# Swapping residues in an antibody Fv against an SbtR-like domain

The target is Transcriptional regulator SbtR-like C-terminal domain-containing protein: MAEPAEPAVVRLRAALRTFAEIQYDSARHHGGELAALLHSGEHVDRARQRLREFVENLIAEAAQDGDLRDDVAAGELAGYCLHALTAAGTVDSHDAVHRLVAVTLAGLGTPAPPP

The starting Fv, numbered sequentially along each chain, is: VH: QVQLQESGPGLVAPSQSLSITCTVSGFSLAFRRVNWVRQPPGKGLEWLGMIRHDGNTEYNSALKSRLSISKDNSKSQVFLKMNSLHTDDTARYYCARPKHAGFAYWGQGTTVTVSS VL: DIVLTQSPASLSASVGETVTITCRASGNVYRKLAWYQQKQGKSPQLLVYYASYLLDGVPSRFSGSGSGTQYSLKINSLQPDDFGSYYCQHSYTLPTFGGGTKLEIK

In silico complex, binder last:
């Protein structure tokens, strides 16, 4: 089994960027009904769940490494990241996608102020 | 700027307890972990334990029965307690914070001598 | 617990020489291996994390390498400031440190 070449936080950034780019590219694909069918159904639901678990595991590892916030459950942060980055489908450029990824990652490192 | 600073008793008698305070700044104990490490004179580094954001702890298995780590988030303080001291517990005691899966931030350490 | 065996225990070298320190783990640590420098009377300072990444500000003459159970720290073109003790440490499971290597000026 090959060992990960890079720290968990670096792997997480790459995974989130890849997901965001897919959202961006999918929005520009004029496949209409076919794209909609590919984004719904049992196969897509299982793929989404596996992606969420993958992102969750990376967040947990990066938090253990001291690189991310430790006070919010990794599963909640995974859900946050993936939902936030669906917004990449609404932006007009790759630069805007990268800014959304950066903003999303910043939320993983900064605790919320106390109520 | 992340800083950690230890304060301890200096000299302690055998069979007594050791209490050391780590005061932190530049980060919150509510979302970061803190580790304890010691170094006997002229010897290497030994990890003692750590405390997570939620107060859960892990300890060096060889020392677990004698160690207790706690914290007070509002005072930005982490506490190390070690019971039933031996002269072999003479060491410099450090607190440290991980980043990048390594201890990127260390206090200056405090020396504790266990002597009768 | 994973045991780290560090070698050599001590090493004498001259300014300008290249030295290599090794760290062998009793089990795979999956590149979660750090290197520290410690000067006499000072706290350890992190040099290398994740086996091969240099912490910002560490001179490029330091390099880490390895995977699995075998890791090394190389110091090219030794400078007077490089003498001191060096430790490896893993954080894959409960952290443990290597026994240290004392690097002395010849």
């Amino acid at each position: 089994m090959a060992e990960p070449a890079e720290p968990a936080v670096v792997r997480l950034r790459a995974a989130l960027r890849t997901f965001a780019e897919i959202q961006y590219d999918s929005a520009r694909h004029h496949g209409g009904e076919l794209a909609a069918l590919l984004h719904s159904g049992e196969h897509v639901d299982r793929a989404r769940q596996r992606l969420r678990e993958f992102v969750e595991n990376l967040i947990a590892e990066a938090a253990q490494d001291g690189d991310l916030r430790d006070d919010v459950a990794a599963g909640e942060l995974a859900g946050y990241c993936l939902h936030a980055l669906t917004a990449a489908g609404t932006v007009d450029s790759h630069d805007a996608v990268h800014r959304l990824v950066a903003v999303t990652l910043a939320g993983l490192g900064t605790p919320a102020p106390p109520p | 700027q992340v800083q950690l600073q230890e304060s301890g008793p200096g000299l302690v008698a055998p069979s007594q307890s050791l209490s050391i305070t780590c005061t932190v700044s530049g980060f919150s104990l509510a979302f970061r972990r803190v580790n304890w490490v010691r170094q006997p004179p002229g010897k290497g580094l030994e990890w003692l334990g750590m405390i997570r954001h939620d107060g859960n702890t892990e300890y060096n298995s060889a020392l677990k029965s004698r160690l207790s780590i706690s914290k007070d988030n509002s005072k930005s303080q982490v506490f190390l307690k070690m019971n039933s001291l031996h002269t072999d517990d003479t060491a410099r005691y450090y607190c440290a914070r991980p980043k990048h899966a390594g201890f990127a931030y260390w206090g200056q350490g405090t020396t504790v001598t266990v002597s009768s | 617990d994973i045991v780290l065996t560090q070698s050599p225990a001590s090493l004498s070298a001259s300014v300008g020489e290249t030295v290599t320190i090794t760290c062998r783990a009793s089990g795979n640590v999956y590149r979660k291996l750090a290197w520290y420098q410690q000067k006499q009377g000072k706290s350890p300072q992190l040099l290398v994390y994740y086996a091969s990444y240099l912490l910002d500000g560490v001179p490029s003459r330091f390099s880490g390498s390895g995977s699995g159970t075998q890791y090394s720290l190389k110091i090219n073109s030794l400078q007077p400031d490089d003498f001191g003790s060096y430790y490896c440490q893993h954080s894959y499971t409960l952290p443990t440190f290597g026994g240290g290597t004392k690097l002395e000026i010849k």

All structures here are predicted, and every change in binding is computed from them rather than measured.

## The target's N-terminal loop and Asp70

What does light-chain Y49E+Y53R do to the starting design, the first parent? Framework Tyr49 has no lasting target contact, while Tyr53 in CDR-L2 rests on target Pro7.

Result: The swaps are predicted to be tolerated, and the parent stays. Arg53 still covers Pro7 and adds a salt bridge to target Glu6, while Glu49 makes no steady contact. Losses elsewhere, including a hydrogen bond from heavy-chain His100 to target Asp67, may cancel the gain.

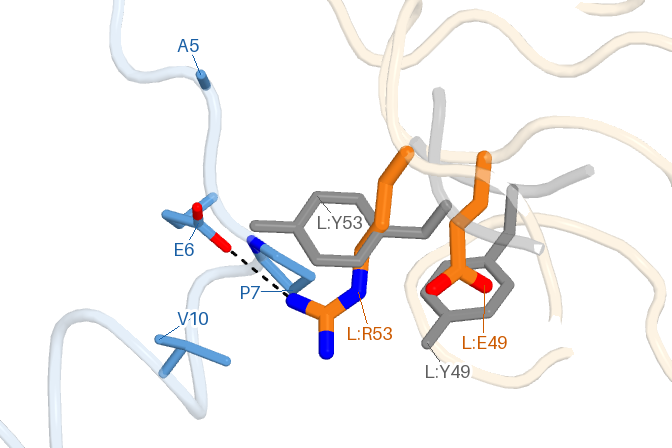
Light-chain Y49E+Y53R near target Glu6 and Pro7, with old side chains gray, new ones orange and target residues blue. Each close-up shows one of several predicted models, with close polar atoms joined by dashes; the text counts only contacts that most of the models share.

How does heavy-chain R33K+R52F fare? Arg33 in CDR-H1 lies against target Gln64 and Asp70, forming a salt bridge with the latter, and Arg52 in CDR-H2 only grazes Asp70.

Result: Predicted binding is about the same, so neither swap is kept. Lys33 preserves the salt bridge and hydrogen-bonds to the backbone of target Ala63, while Phe52 finds no steady partner. Either positive side chain seems to serve at 33.

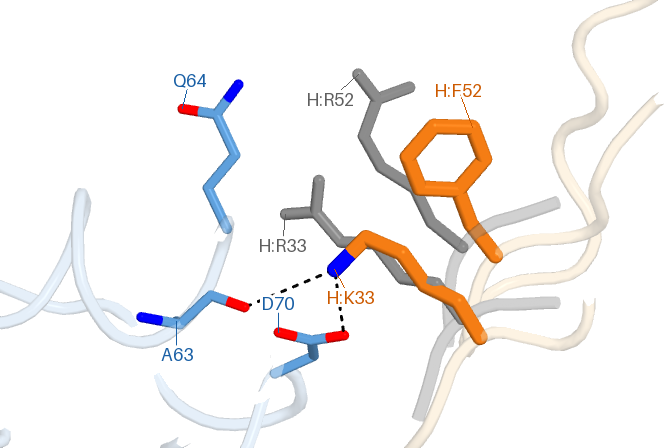
Heavy-chain R33K+R52F with target Ala63, Gln64 and Asp70.

What about heavy-chain R33Q+K99R? This replaces Arg33, the partner of target Asp70, with a neutral residue and changes Lys99 in CDR-H3, which brushes target Asp65, Gly66 and Asp67.

Result: The variant is predicted to bind worse. Gln33 forms no salt bridge, heavy-chain Phe31 loses its backbone hydrogen bond to Asp70, and Arg99 stays as loosely engaged as the lysine. The missing charge at 33 is a likely cause, though K99R may contribute.

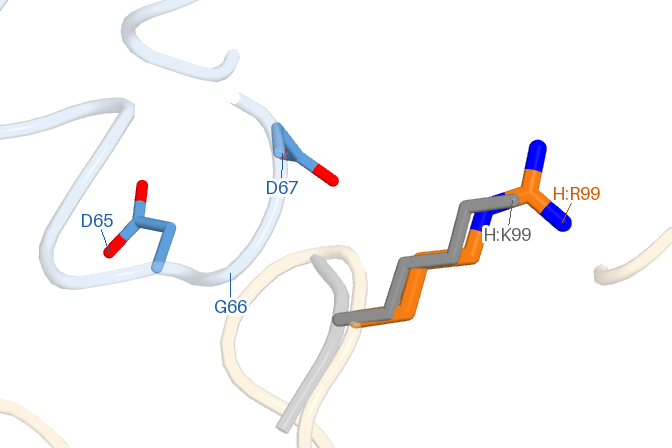
Heavy-chain K99R beside target Asp65, Gly66 and Asp67.

How does the interface respond to light-chain Y49K+Y50S? Tyr49 has no steady partner, but Tyr50 in CDR-L2 lies on target Glu6 and Pro7 and hydrogen-bonds to the backbone of Pro4 and Glu6.

Result: The modelled interaction gets much weaker, and no reliable binding arrangement emerges. Serine is probably too small to cover the loop as the ring does, although the effect of Lys49 cannot be separated out.

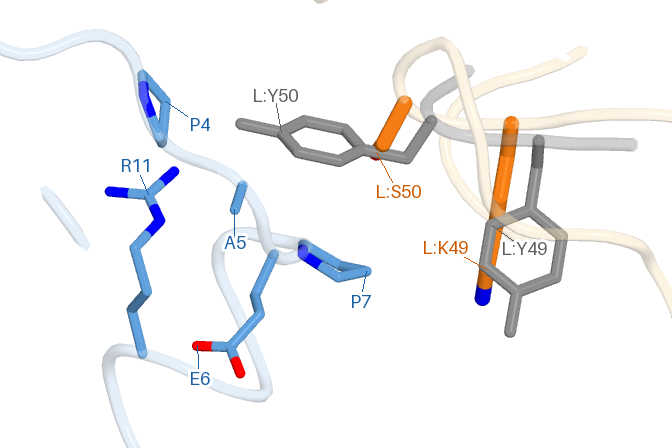
Light-chain Y49K+Y50S near target Pro4, Glu6 and Pro7.

## Around target Gln64 and Asp65

What follows from heavy-chain K99R with light-chain N28D+Y49I+S91E? Lys99 skims target Asp65 to Asp67, Asn28 in CDR-L1 hydrogen-bonds to target Glu3, Tyr49 has no lasting contact, and Ser91 in CDR-L3 grazes target Gln64.

Result: Together they are predicted to be very damaging, and the Fv's placement becomes uncertain. Asp28 and Glu91 bring negative charge toward an acidic surface, so repulsion is plausible, but no single swap can be blamed.

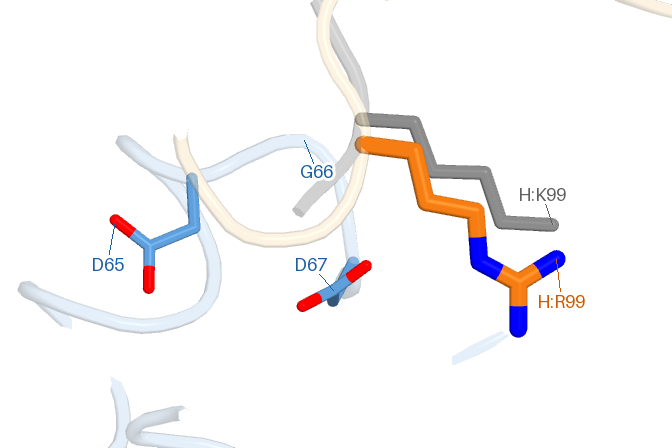
Heavy-chain K99R next to target Asp65, Gly66 and Asp67.

Does light-chain S91N+Y92H make a difference? Ser91 and Tyr92, both in CDR-L3, make only glancing contact with target Gln64.

Result: The modelled interaction hardly changes, and the parent is retained. Asn91 and His92 touch Gln64 just as lightly, suggesting that this edge of the interface has room for such polar replacements.

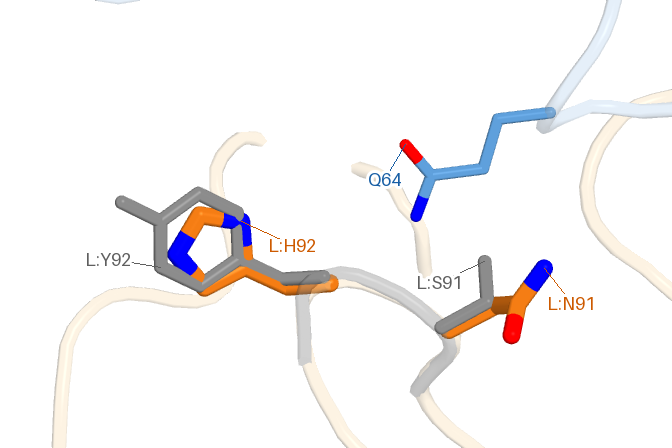
Light-chain S91N+Y92H beside target Gln64.

What happens with heavy-chain K99G and light-chain K32D? Lys99 sits loosely by target Asp65 to Asp67, whereas Lys32 in CDR-L1 leans on target Glu61 and forms salt bridges with Glu61 and Asp65.

Result: The pair is predicted to diminish binding sharply, leaving no dependable model of the complex. An aspartate at 32 would face the carboxylates that the lysine attracted. Gly99 also removes a positive charge and could make CDR-H3 more flexible.

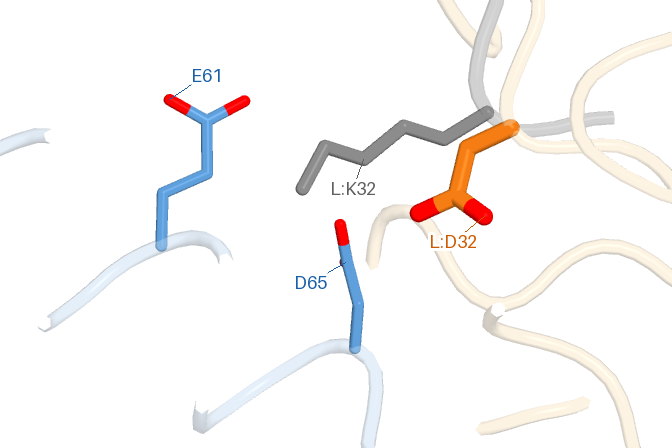
Light-chain K32D with target Glu61 and Asp65.

## The target loop leading to Asp71

What is the effect of heavy-chain H53F with light-chain Y30G? His53 in CDR-H2 sits against target Asp70 and Asp71 and hydrogen-bonds to the side chain and backbone of Asp70. Tyr30 in CDR-L1 rests on target Glu3.

Result: Both swaps are predicted to be tolerated, without displacing the parent. Phe53 keeps the packing but not the hydrogen bonds, Gly30 scarcely reaches Glu3, and heavy-chain Phe31 loses its backbone bond to Asp70. These contacts appear dispensable here.

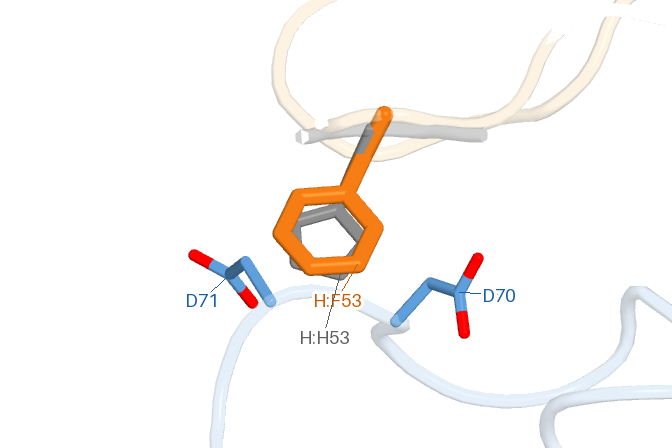
Heavy-chain H53F against target Asp70 and Asp71.

And heavy-chain R52N+H53F+R97Q with light-chain Y30W? Arg52 grazes target Asp70, His53 hydrogen-bonds to it, Arg97 in CDR-H3 brushes target Gly66, and Tyr30 lies on target Glu3.

Result: This time the modelled interaction gets weaker. Phe53 packs only on Asp70, Asn52 remains marginal, and Gln97 and Trp30 have no steady contact. Since H53F was tolerated before, the other swaps or the combination probably matter, perhaps by reducing positive charge near an acidic loop.

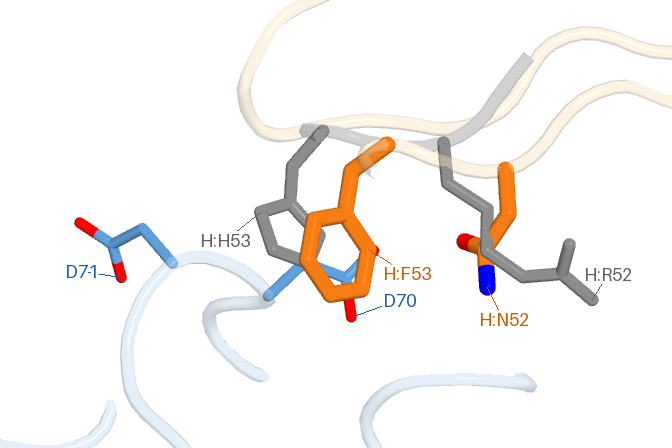
Heavy-chain R52N+H53F near target Asp70 and Asp71.

What comes of heavy-chain R32K+A101P? Arg32 in CDR-H1 hydrogen-bonds to the backbone of target Leu68. Ala101 in CDR-H3 nestles against target Asp65, and their backbones share a hydrogen bond.

Result: The variant is predicted to bind far worse and cannot be placed with confidence. Proline has no backbone NH to donate, and lysine lacks arginine's reach and broad hydrogen-bonding head. Either change could undo the hold on this loop.

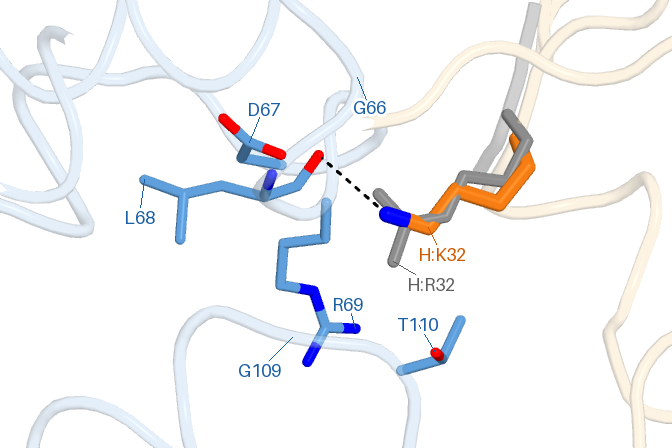
Heavy-chain R32K by target Gly66, Asp67, Leu68 and Gly109.

How do heavy-chain R32L+R52G+A101Y and light-chain Y30F fare together? Arg32 and Ala101 bond to the backbone of target Leu68 and Asp65 respectively, Arg52 brushes target Asp70, and Tyr30 packs against target Glu3.

Result: Predicted binding falls steeply, with no trustworthy pose. A leucine side chain cannot hydrogen-bond, and tyrosine may crowd the space that alanine fills. Because positions 32 and 101 again change together, their individual importance remains unresolved.

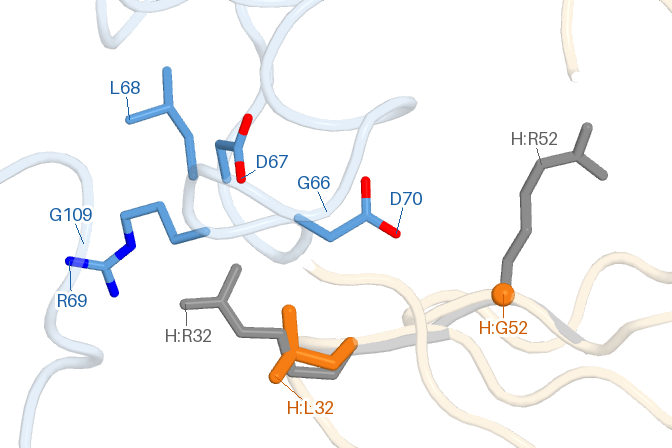
Heavy-chain R32L+R52G, laid onto the parent's pose, near target Leu68 and Asp70.

## The target's N-terminal residues and the heavy-chain loops

What does light-chain Y50R+Y53L do? Tyr50 hydrogen-bonds to the backbone of target Pro4 and Glu6, and both tyrosines lie against target Pro7.

Result: The swaps are predicted to diminish binding, and the pose is uncertain. Aromatic rings stack well on proline, and this variant removes both. Positive charge at 50 does not appear to compensate, despite the nearby glutamates.

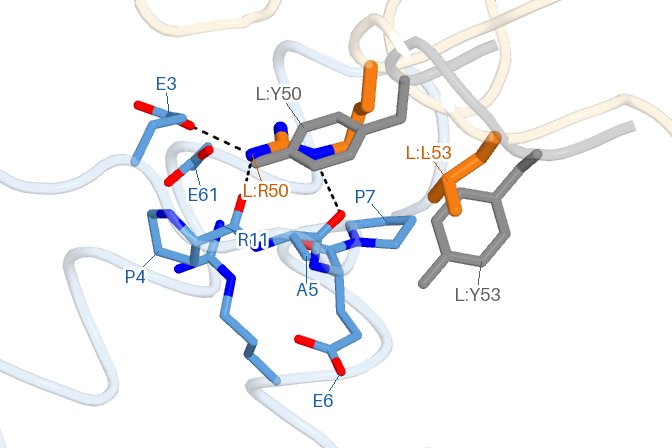
Light-chain Y50R+Y53L near target Pro4, Glu6 and Pro7.

What about heavy-chain A104L with light-chain Y30R? Ala104 in CDR-H3 has no steady contact with the target, and Tyr30 rests on target Glu3.

Result: This variant is predicted to bind better and becomes the parent. Leu104 makes no lasting contact and Arg30 only skims Glu3, so the contacts do not explain the gain. Longer-range attraction to the acidic target or firmer support for CDR-H3 are possibilities.

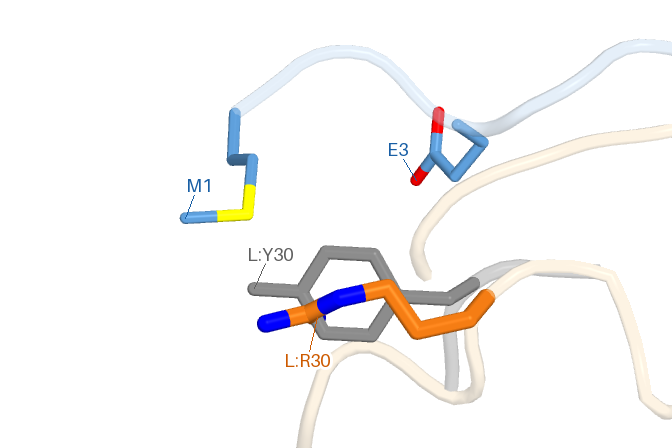
Light-chain Y30R with target Met1 and Glu3.

How does the new parent take light-chain N28K+Y50W? Asn28 hydrogen-bonds to target Glu3, while Tyr50 covers target Glu6 and Pro7 and bonds to the backbone of Pro4 and Glu6.

Result: Predicted binding stays about level, and the swaps are left behind. Lys28 merely grazes Glu3, but Trp50 spreads over Pro4, Glu6 and Pro7 and hydrogen-bonds to the backbone of target Ala5. Another large ring with a hydrogen-bond donor seems able to do tyrosine's job.

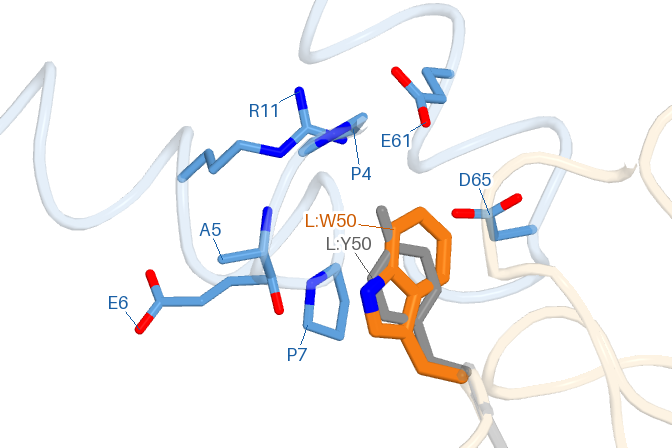
Light-chain Y50W against target Pro4, Ala5, Glu6 and Pro7.

What follows from heavy-chain A30F+F31I+P98A+H100L? In CDR-H1, Ala30 brushes target Asp71, while Phe31 packs on it and bonds backbone to backbone with Asp70. In CDR-H3, Pro98 grazes target Asp65 and Gly66, and His100 hydrogen-bonds to Asp65 and Asp67 through its backbone and to Asp67 through its side chain.

Result: The set is predicted to boost binding and is carried forward. Ile31 and Leu100 preserve the backbone bonds, Ile31 also packs on target Pro111, and Phe30 and Ala98 remain peripheral. Light-chain Tyr50 and Tyr53 gain contacts with target Ala5. Improved packing may outweigh the lost histidine bond, though no swap is tested alone.

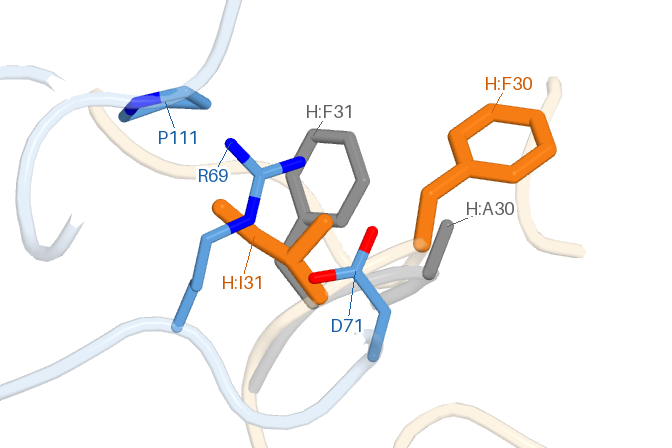
Heavy-chain A30F+F31I beside target Arg69, Asp71 and Pro111.

What happens with light-chain Y50E+Y53R? Tyr50 now lies along target Ala5, Glu6 and Pro7 while bonding to the loop's backbone. Tyr53 rests on Pro7 and hydrogen-bonds to the backbone of Ala5.

Result: The modelled interaction gets far weaker, and no convincing complex forms. Y53R was tolerated in an earlier background, which points toward Glu50, a negative charge in place of a ring near target Glu6 and Asp65.

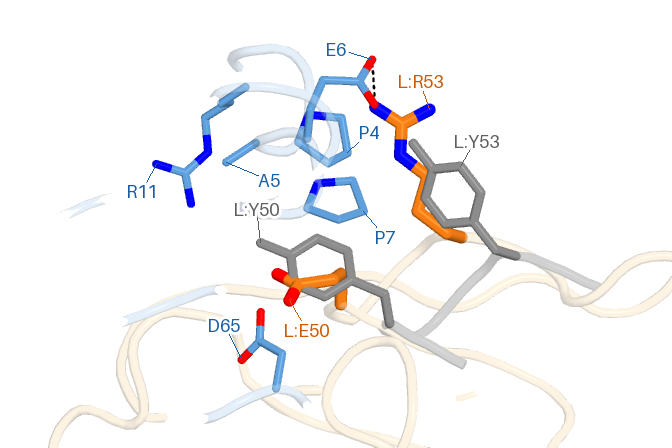
Light-chain Y50E+Y53R near target Glu6, Pro7 and Asp65.

What is the effect of light-chain N28P+Y49V? Asn28 hydrogen-bonds to target Glu3, and Tyr49 now lightly touches target Pro7.

Result: The swaps are predicted to be advantageous and are kept. Pro28 loses the Glu3 bond and Val49 only grazes Pro7, so any benefit is probably indirect, perhaps through loop shape. Heavy-chain Lys99 gains a salt bridge to target Asp67, while heavy-chain Ile31 and Leu100 settle against target Arg69 and Pro7 respectively. Heavy-chain His53 and light-chain Tyr50 give up their bonds to the backbone of target Asp70 and Pro4.

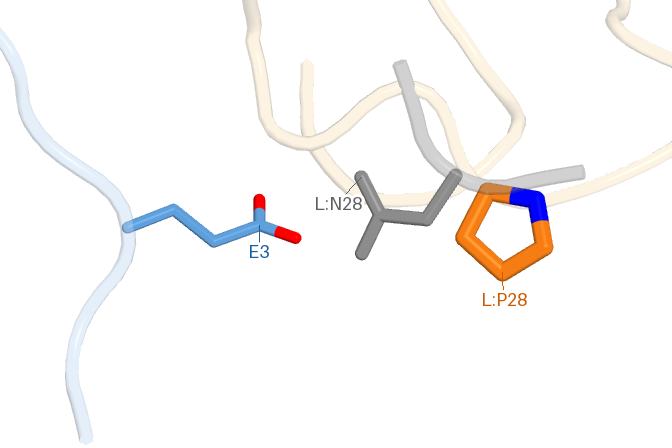
Light-chain N28P beside target Glu3.

## The whole interface

The best design carries heavy-chain A30F+F31I+P98A+H100L+A104L and light-chain N28P+Y30R+Y49V. It is predicted to bind far better than the start, with a confidently modelled interface.

Its sequence is: VH: QVQLQESGPGLVAPSQSLSITCTVSGFSLFIRRVNWVRQPPGKGLEWLGMIRHDGNTEYNSALKSRLSISKDNSKSQVFLKMNSLHTDDTARYYCARAKLAGFLYWGQGTTVTVSS VL: DIVLTQSPASLSASVGETVTITCRASGPVRRKLAWYQQKQGKSPQLLVVYASYLLDGVPSRFSGSGSGTQYSLKINSLQPDDFGSYYCQHSYTLPTFGGGTKLEIK

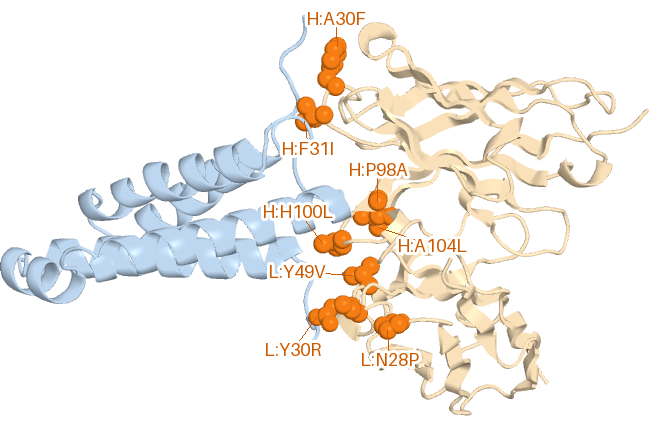
The final complex, with the target pale blue, the binder pale orange and side chains that differ from the start as orange spheres.

Against this acidic target, the predictions favor well-placed positive side chains: light-chain Lys32 for target Glu61 and Asp65, arginine or lysine at heavy-chain 33 for Asp70, and heavy-chain Lys99 for Asp67. They also favor keeping heavy-chain Arg32, which in the final model bonds to the backbone of target Gly66, Asp67, Leu68 and Gly109.

Heavy-chain positions 31, 100 and 101 hold the target's Asp65 to Asp70 stretch through backbone hydrogen bonds. Hydrophobic side chains suit 31 and 100, and the small alanine is the safest choice at 101. Over target Pro4 to Pro7, light-chain 50 appears to need tyrosine or tryptophan, whereas light-chain 30 and 53 and heavy-chain 53 accept more variety.

The predictions argue against acidic residues at light-chain 32 or 50, loss of the ring at light-chain 50, a neutral residue at heavy-chain 33, and proline or a bulky ring at heavy-chain 101. Each of these was tested alongside other swaps, so the preferences remain inferences.